# Designing an antibody against the B5 domain of phenylalanine–tRNA ligase

The target is the B5 domain of the phenylalanine–tRNA ligase beta subunit from Nitrosococcus oceani.

Target sequence: PPQATIILRKARIHRVLGVEIAESRITEQLTRLGLKVERIEEGWEVKVPSFRFDLALEVDLIEELGRLYGYDRLPS

Starting Fv, with heavy (HC) and light (LC) chains each numbered sequentially: VH: QVQLVQSGAEVKKPGASVKVSCKAFGYTFTKYDIHWVRQAPGQGLEWVGWIIPLFGDTNYAQKFQGRVTMTRDTSISTAYMELSRLRSDDTAVYYCAREGNSEDGFDIWGQGTMVTVSS VL: DIQMTQSPSSVSASVGDRVTIACRASESISNELNWYQQRPGKAPQLLIYAASSLASGVPSRFSGSGSGTDFTLTINSLQPEDFATYYCQQTQKTPGTFGGGTKLEIK

Structure prediction before any mutation:
């Protein structure tokens, strides 16, 4: 099945979540979500399985990362 | 379709405040960050700040710290920029612009709001 | 703040010409450089992001290149609608700073 590709910027993660997360930790968590990741200059190229229709945009990945690291900033 | 629509032109006296609105249409407002950029007549583009509509967090250019406040109302998909203690050199067109997801270019811009500050 | 220097500040050219506009950053910004077009009386519009990626709907006569500190916007086969002011913008660090602009005028 076709996969969506999302460019995920490290700077946007830190801006939105308000914390710095180690790059290796971000890679680890994206992989644990079942996503194929490649490191690129500005962050990651993330391939998302088509059944994850909830992960269409960069910000959707950032919200998932926020859930894994604590929720004080994310709306319920 | 996808657009940002700003409030109308304003004429203000020095020392006053102005609040410009920026209403989003055709996309999910909280999924994209909003920047404000101004342009004095005949001059280039100057970044004023950003707001993250999802959380309301802001970041302002140093020259505007203490005079600018950016807010949003997610229930009506609208961002606001308020600039206080206006000076004649604040005369400019003020734009809101959306930053894309994944690409950090500003892919959608409002039509601009002319703010004129004169004695 | 990262300073962005554009050159030239203005250029005159004819329809059909090839035009090159330069942008230099005061420190390395990798490929985090955007280009905008602003027609008279209009809001800016995104042309190029990530130094070389064309924004949606932008004609292929526009191209961007460069990395680090030196970047170039090239317009091949200039069209009447291309007479505008062009701005570069770095996004490596907040505040995302703009170059001073290059006004492209009809000869």
């Amino acid at each position: 099945p076709p996969q969506a590709t999302i460019i995920l910027r490290k700077a946007r993660i830190h801006r939105v979540l308000g914390v710095e997360i180690a790059e290796s930790r971000i890679t680890e968590q994206l992989t644990r979500l079942g996503l194929k990741v490649e490191r690129i200059e500005e962050g990651w190229e993330v391939k998302v399985p088509s059944f994850r229709f909830d992960l269409a945009l960069e910000v959707d990945l950032i919200e998932e990362l926020g859930r894994l690291y604590g929720y004080d900033r994310l709306p319920s | 379709q996808v657009q940002l629509v700003q409030s109308g032109a304003e004429v203000k006296k020095p020392g006053a405040s102005v609040k410009v609105s920026c209403k989003a249409f055709g996309y999910t407002f909280t999924k994209y960050d909003i920047h404000w950029v101004r342009q004095a007549p005949g001059q280039g583009l100057e970044w004023v700040g950003w707001i993250i509509p999802l959380f309301g967090d802001t970041n302002y250019a140093q020259k505007f710290q203490g005079r600018v406040t950016m807010t949003r109302d997610t229930s009506i998909s609208t961002a606001y920029m308020e600039l206080s203690r206006l000076r004649s050199d604040d005369t400019a067109v003020y734009y809101c612009a959306r930053e894309g997801n994944s690409e950090d270019g500003f892919d959608i811009w409002g039509q601009g709001t002319m703010v004129t500050v004169s004695s | 703040d990262i300073q962005m220097t554009q050159s030239p500040s203005s250029v005159s050219a004819s329809v059909g010409d090839r035009v090159t506009i330069a942008c230099r950053a005061s420190e390395s910004i990798s490929n985090e450089l955007n280009w905008y077009q602003q027609r008279p009386g209009k809001a800016p519009q995104l042309l190029i992001y990530a130094a070389s990626s064309l924004a949606s709907g932008v004609p292929s006569r526009f191209s961007g290149s460069g990395s680090g500190t030196d970047f170039t916007l090239t317009i091949n086969s200039l069209q009447p609608e291309d007479f505008a002011t062009y701005y570069c913008q770095q996004t490596q660090k907040t505040p995302g700073t703009f170059g001073g602009g290059t006004k492209l005028e009809i000869k």

All structures and binding changes here are computed predictions, not measurements.

## Round 1: HC F55N

HC F55, in CDR-H2, rests against target V16, R73 and L74. What happens when its ring gives way to a small, polar asparagine?

Predicted affinity rises sharply, and this becomes the working design. HC N55 hydrogen-bonds to the backbone of target V16. That bond seems to suit the site better than the ring, even though HC D57 loses its salt bridge to target R73 and LC S30 its packing against target E41.

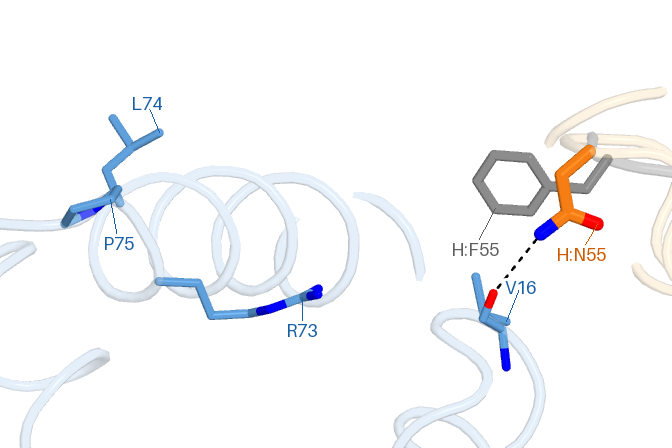
HC F55N near target V16, R73 and L74, with the old side chain gray, the new one orange and target residues blue. In every panel, a dashed line is a polar contact in that particular model; the text follows the consensus of the predictions, so the two can differ.

## Round 2: HC N101Y

HC N101, in CDR-H3, hydrogen-bonds to target R12 and the V59 backbone while nestling against L57, E58 and V59. How does tyrosine fare here?

The variant is predicted to bind far worse, and cannot be placed reliably on the target. The ring probably cannot reproduce the compact amide's hydrogen bonds.

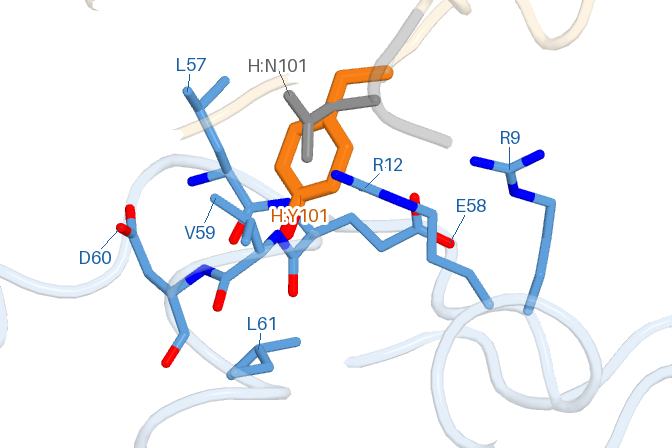
HC N101Y, overlaid on the earlier pose, with target R12 and L57 to V59.

## Round 3: HC I52N and L54R

In CDR-H2, HC I52 lies against target R15 and V16, and HC L54 against target E63, all helical residues. What if they become asparagine and arginine?

Predicted affinity falls steeply, leaving no dependable model of the complex. Lost nonpolar packing is a plausible cause, though either mutation could be responsible.

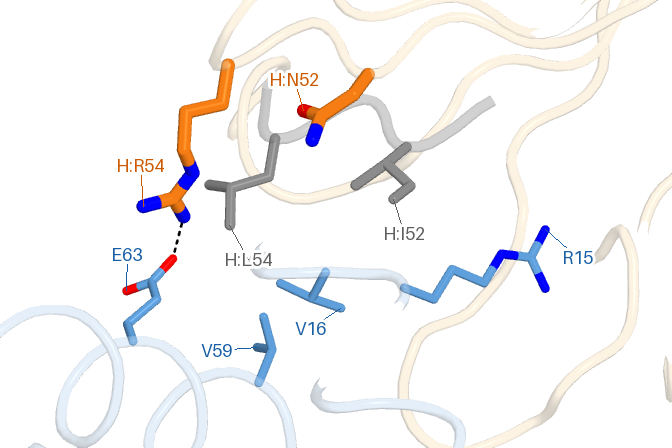
HC I52N and L54R with target R15, V16 and E63.

## Round 4: HC D33N

HC D33, in CDR-H1, forms salt bridges with target R12 and R15. Can the similarly shaped asparagine stand in?

Binding is predicted to be much worse, with the bound arrangement uncertain. Since size hardly changes, the negative charge is probably what the two arginines need.

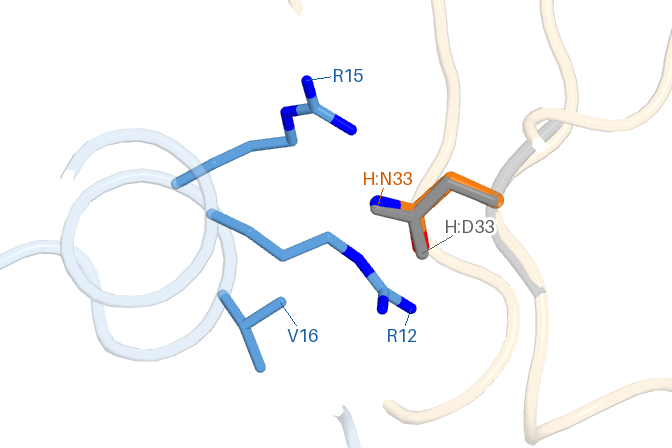
HC D33N, overlaid on the earlier pose, with target R12 and R15.

## Round 5: HC N101W

HC N101 sits between target R12 and the stretch from L57 to V59. What does tryptophan's broad ring do there?

Predicted affinity falls a long way, and no convincing complex emerges. As with tyrosine, lost hydrogen bonds and crowding are likely.

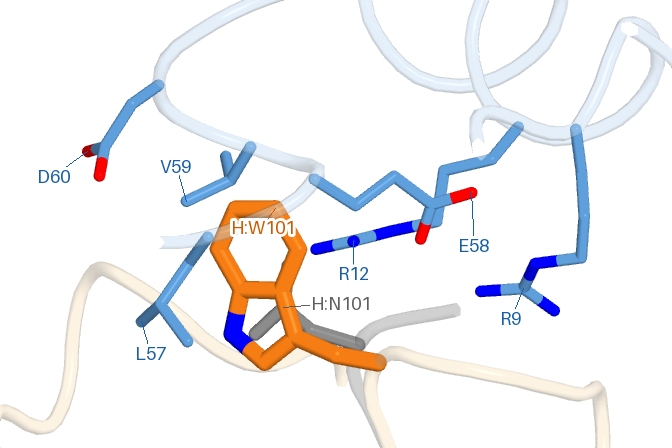
HC N101W, overlaid on the earlier pose, with target R12 and L57 to V59.

## Round 6: HC D33Q and E99Q

HC D33 pairs with target R12 and R15, while HC E99, in CDR-H3, pairs with target R9 and R15. What follows when both become glutamine?

This design is predicted to bind far worse, and its contacts are unclear. Glutamine cannot form salt bridges, which fits round 4, although the cost at HC 99 is not isolated.

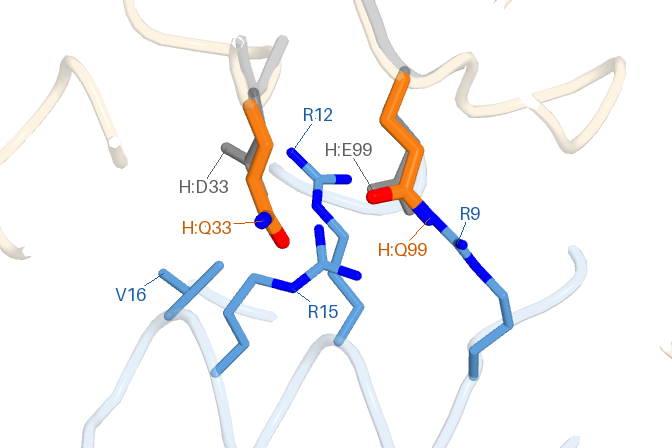
HC D33Q and E99Q, overlaid on the earlier pose, with target R9, R12 and R15.

## Round 7: HC Y32R

HC Y32, in CDR-H1, only grazes target R12 and L57. Does arginine suit this spot?

Predicted affinity falls heavily, without a trustworthy structure. The light contacts do not explain so large a loss, but a positive charge near target R12 may be repelled.

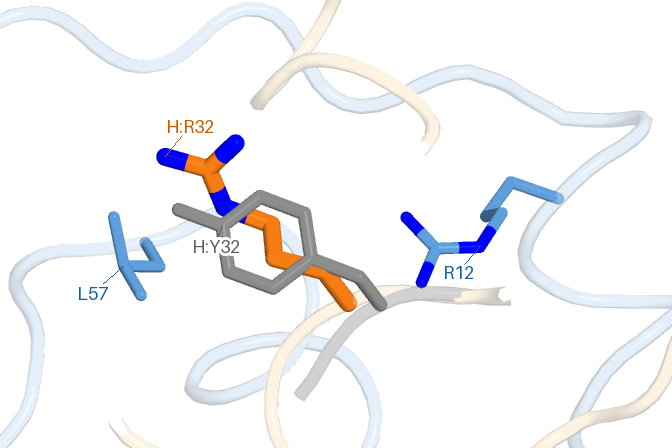
HC Y32R with target R12 and L57.

## Round 8: HC D33E and W50P

HC D33 bridges target R12 and R15, and HC W50, in CDR-H2, leans on that same R15. How do a longer acid and a proline compare?

The pair is predicted to bind much worse, and its placement is unresolved. Glutamate may misposition the charge, or proline may remove packing and distort the backbone.

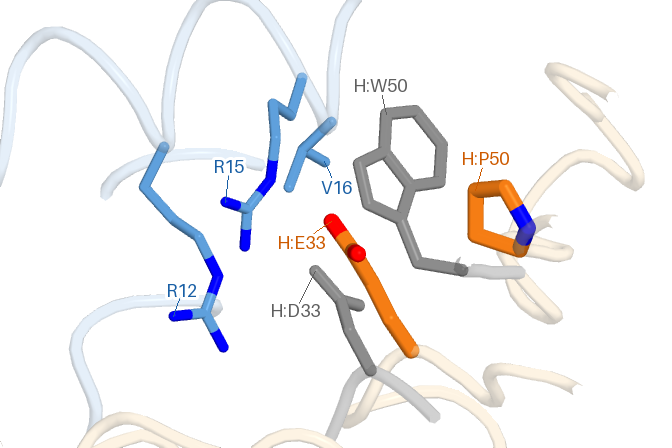
HC D33E and W50P with target R12, R15 and V16.

## Round 9: HC H35F and L54I

HC H35, in CDR-H1, brushes target R15, and HC L54 lies against target E63. What do phenylalanine and isoleucine bring?

Predicted affinity falls. HC F35 presses against target R15, but HC I54 only skims target V59 and E63. LC S30 regains packing with target E41, while HC S102 loses a backbone hydrogen bond to target R9. The losses may outweigh the gains, though neither mutation can be singled out.

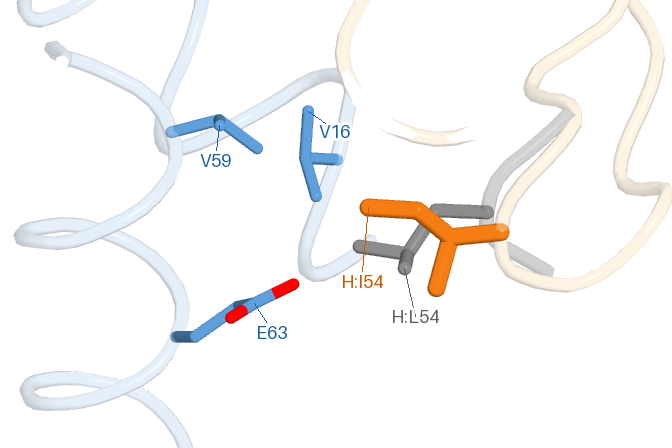
HC L54I with target V16, V59 and E63.

## Round 10: HC I52H

HC I52 covers target R15 and V16. Can histidine take its place?

Much worse binding is predicted, with no reliable bound structure. A polar ring probably fits this patch less well than a branched hydrocarbon, consistent with round 3.

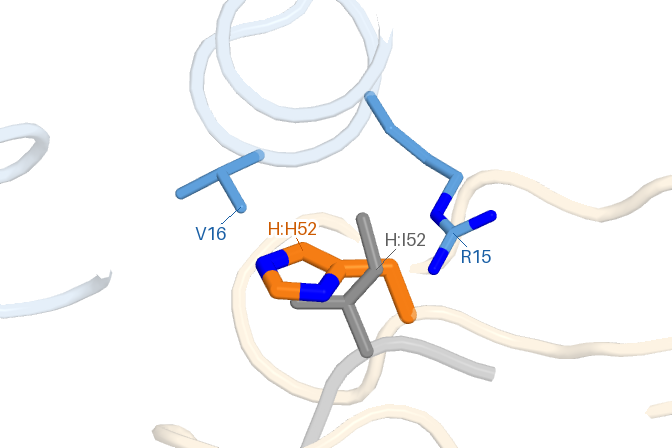
HC I52H with target R15 and V16.

## Round 11: HC S102R

HC S102, in CDR-H3, touches target strand residue I7 and hydrogen-bonds to its backbone, while its own backbone bonds to target R9 and E58. What does arginine change?

Predicted affinity falls sharply, and the docking becomes uncertain. A long, positive side chain may crowd the strand and repel target R9.

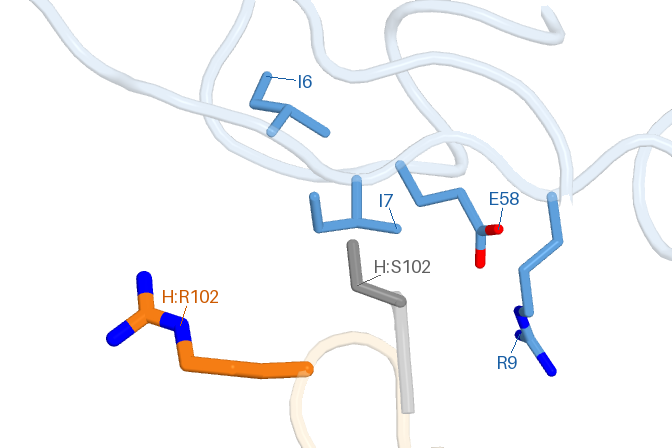
HC S102R, overlaid on the earlier pose, with target I7, R9 and E58.

## Round 12: HC Y32Q and E99W

HC Y32 lightly meets target R12 and L57, and HC E99 forms salt bridges with target R9 and R15. What comes of glutamine and tryptophan, respectively?

The variant is predicted to bind far worse, with no clear fit to the target. Losing the acid is a likely cause, but the tyrosine may matter too.

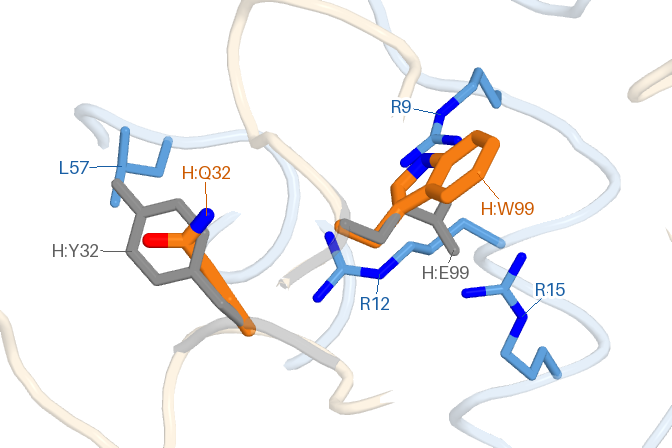
HC Y32Q and E99W, overlaid on the earlier pose, with target R9, R12, R15 and L57.

## Round 13: LC G96F

LC G96, in CDR-L3, makes no consistent contact with the target. What happens when it gains a phenylalanine ring?

The result is predicted to bind better and becomes the working design. LC F96 just reaches target R15, while HC S102 loses its backbone bond to target R9. These contacts hardly explain the gain; perhaps the ring fills space between the binder's loops and steadies them.

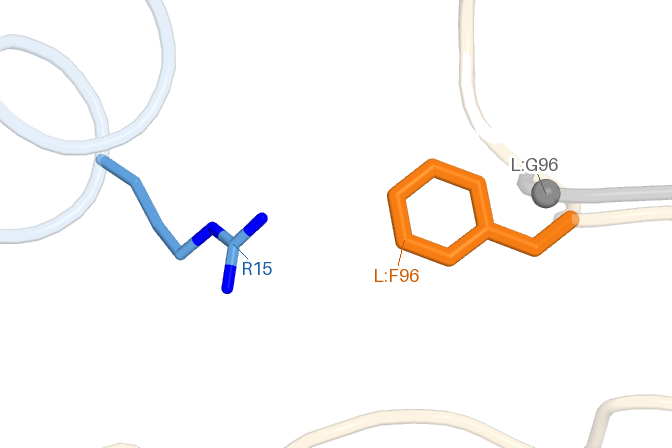
LC G96F with target R15.

## Round 14: LC N31S

LC N31, in CDR-L1, grazes target loop residues E41 and E42. Does a shorter serine make a difference?

Predicted affinity stays about level, so the working design is unchanged. Serine keeps no lasting target contact, suggesting that the asparagine contributes little.

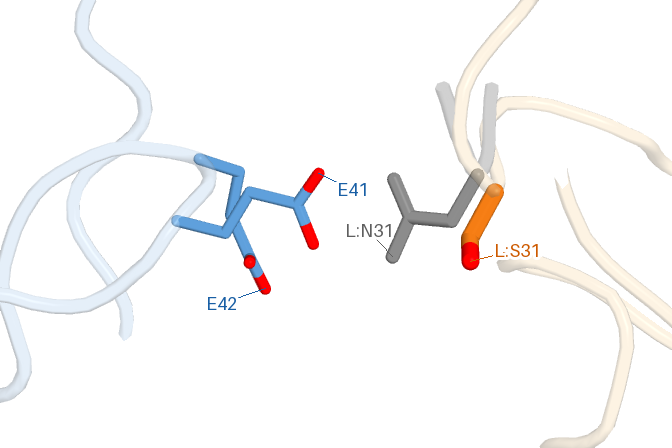
LC N31S with target E41 and E42.

## Round 15: HC G100H and D104Y

In CDR-H3, HC G100 holds target R9 through a backbone hydrogen bond, and HC D104 holds it through a salt bridge. How do histidine and tyrosine perform?

Predicted affinity falls greatly, and the complex cannot be modelled with confidence. Added bulk may reshape the loop, or the missing charge may loosen its hold on target R9.

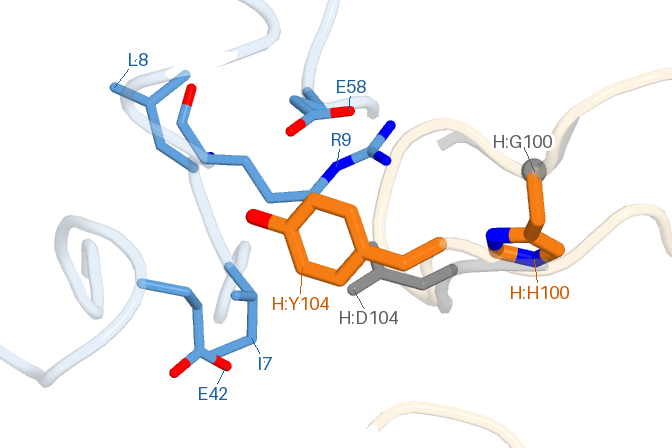
HC G100H and D104Y, overlaid on the earlier pose, with target R9, E42 and E58.

## Round 16: HC E103L and LC N31S

HC E103, in CDR-H3, has no stable target partner, and LC N31 skims target E41 and E42. What do leucine and serine do together?

Predicted affinity rises, and both mutations join the working design. HC L103 settles against target I7, R9 and E42, and LC S31 brushes target E42. HC S102 regains its backbone bond to target R9, while HC K31, HC G100 and LC S30 lose hydrogen bonds to target R12, R9 and E41, respectively.

Since LC N31S alone changes little, leucine probably drives the gain, adding packing and removing a negative charge near target E42.

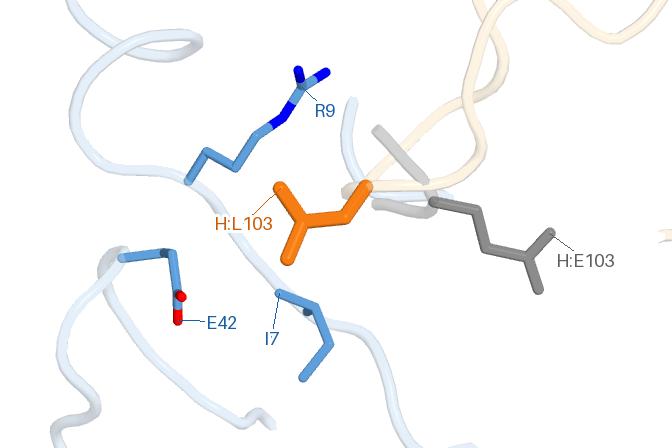
HC E103L with target I7, R9 and E42.

## Round 17: HC N101F

HC N101 still hydrogen-bonds to target R12 and the V59 backbone. How does phenylalanine fare beside the target's nonpolar L57 and V59?

It is predicted to bind far worse, with no settled position on the target. Its ring can make neither hydrogen bond, and extra nonpolar surface apparently does not compensate.

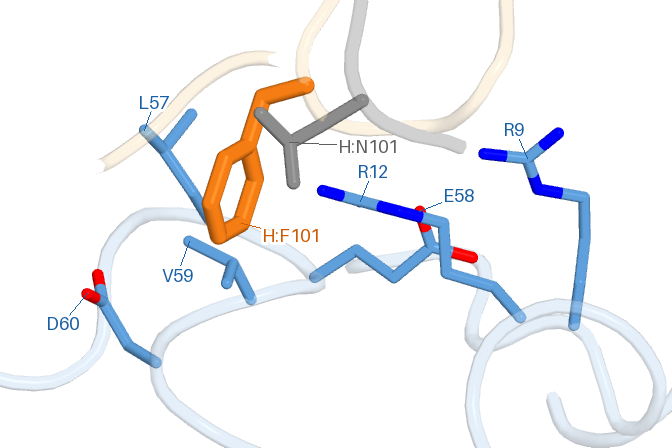
HC N101F, overlaid on the earlier pose, with target R12 and L57 to V59.

## Round 18: HC N101K

HC N101 touches the acidic target E58 as well as R12. What about a flexible, positive lysine?

Predicted affinity falls steeply, and no new contacts can be trusted. Target R12 may repel lysine, but the similar losses with three aromatic residues suggest a broader need for asparagine's size and hydrogen bonding.

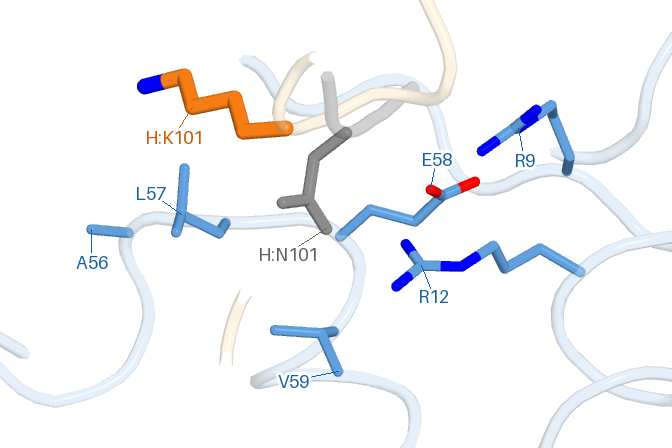
HC N101K, overlaid on the earlier pose, with target R12, E58 and V59.

## What this target wants

The best design comes from round 16. It carries HC F55N, HC E103L, LC N31S and LC G96F, and is predicted to bind far better than the start.

Final sequence: VH: QVQLVQSGAEVKKPGASVKVSCKAFGYTFTKYDIHWVRQAPGQGLEWVGWIIPLNGDTNYAQKFQGRVTMTRDTSISTAYMELSRLRSDDTAVYYCAREGNSLDGFDIWGQGTMVTVSS VL: DIQMTQSPSSVSASVGDRVTIACRASESISSELNWYQQRPGKAPQLLIYAASSLASGVPSRFSGSGSGTDFTLTINSLQPEDFATYYCQQTQKTPFTFGGGTKLEIK

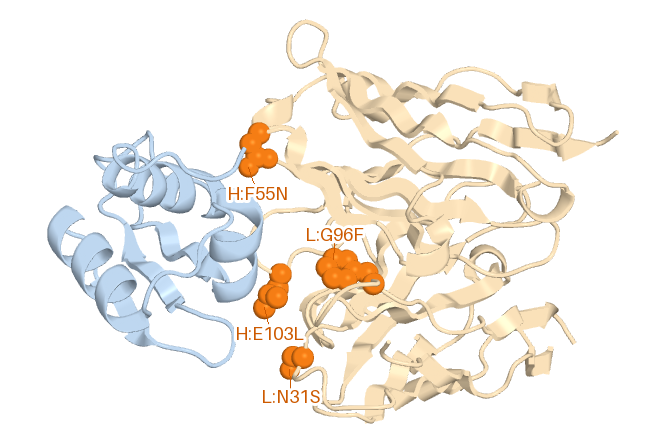
The final complex, with the target pale blue, the binder pale orange and side chains that differ from the start as orange spheres.

The predictions favor acids at HC 33 and 99 facing target R9, R12 and R15, with HC W50, I52 and L54 packing against the target's helices. They favor small polar side chains where the target's backbone is within reach: HC N55, N101 and S102 bond to target V16, V59 and I7, respectively. Nonpolar side chains appear welcome at two positions that start without steady contacts, leucine at HC 103 and phenylalanine at LC 96.

They argue against neutralizing HC D33, making HC I52 polar, enlarging HC N101, or placing arginine at HC 32 or 102, close to the target's own arginines.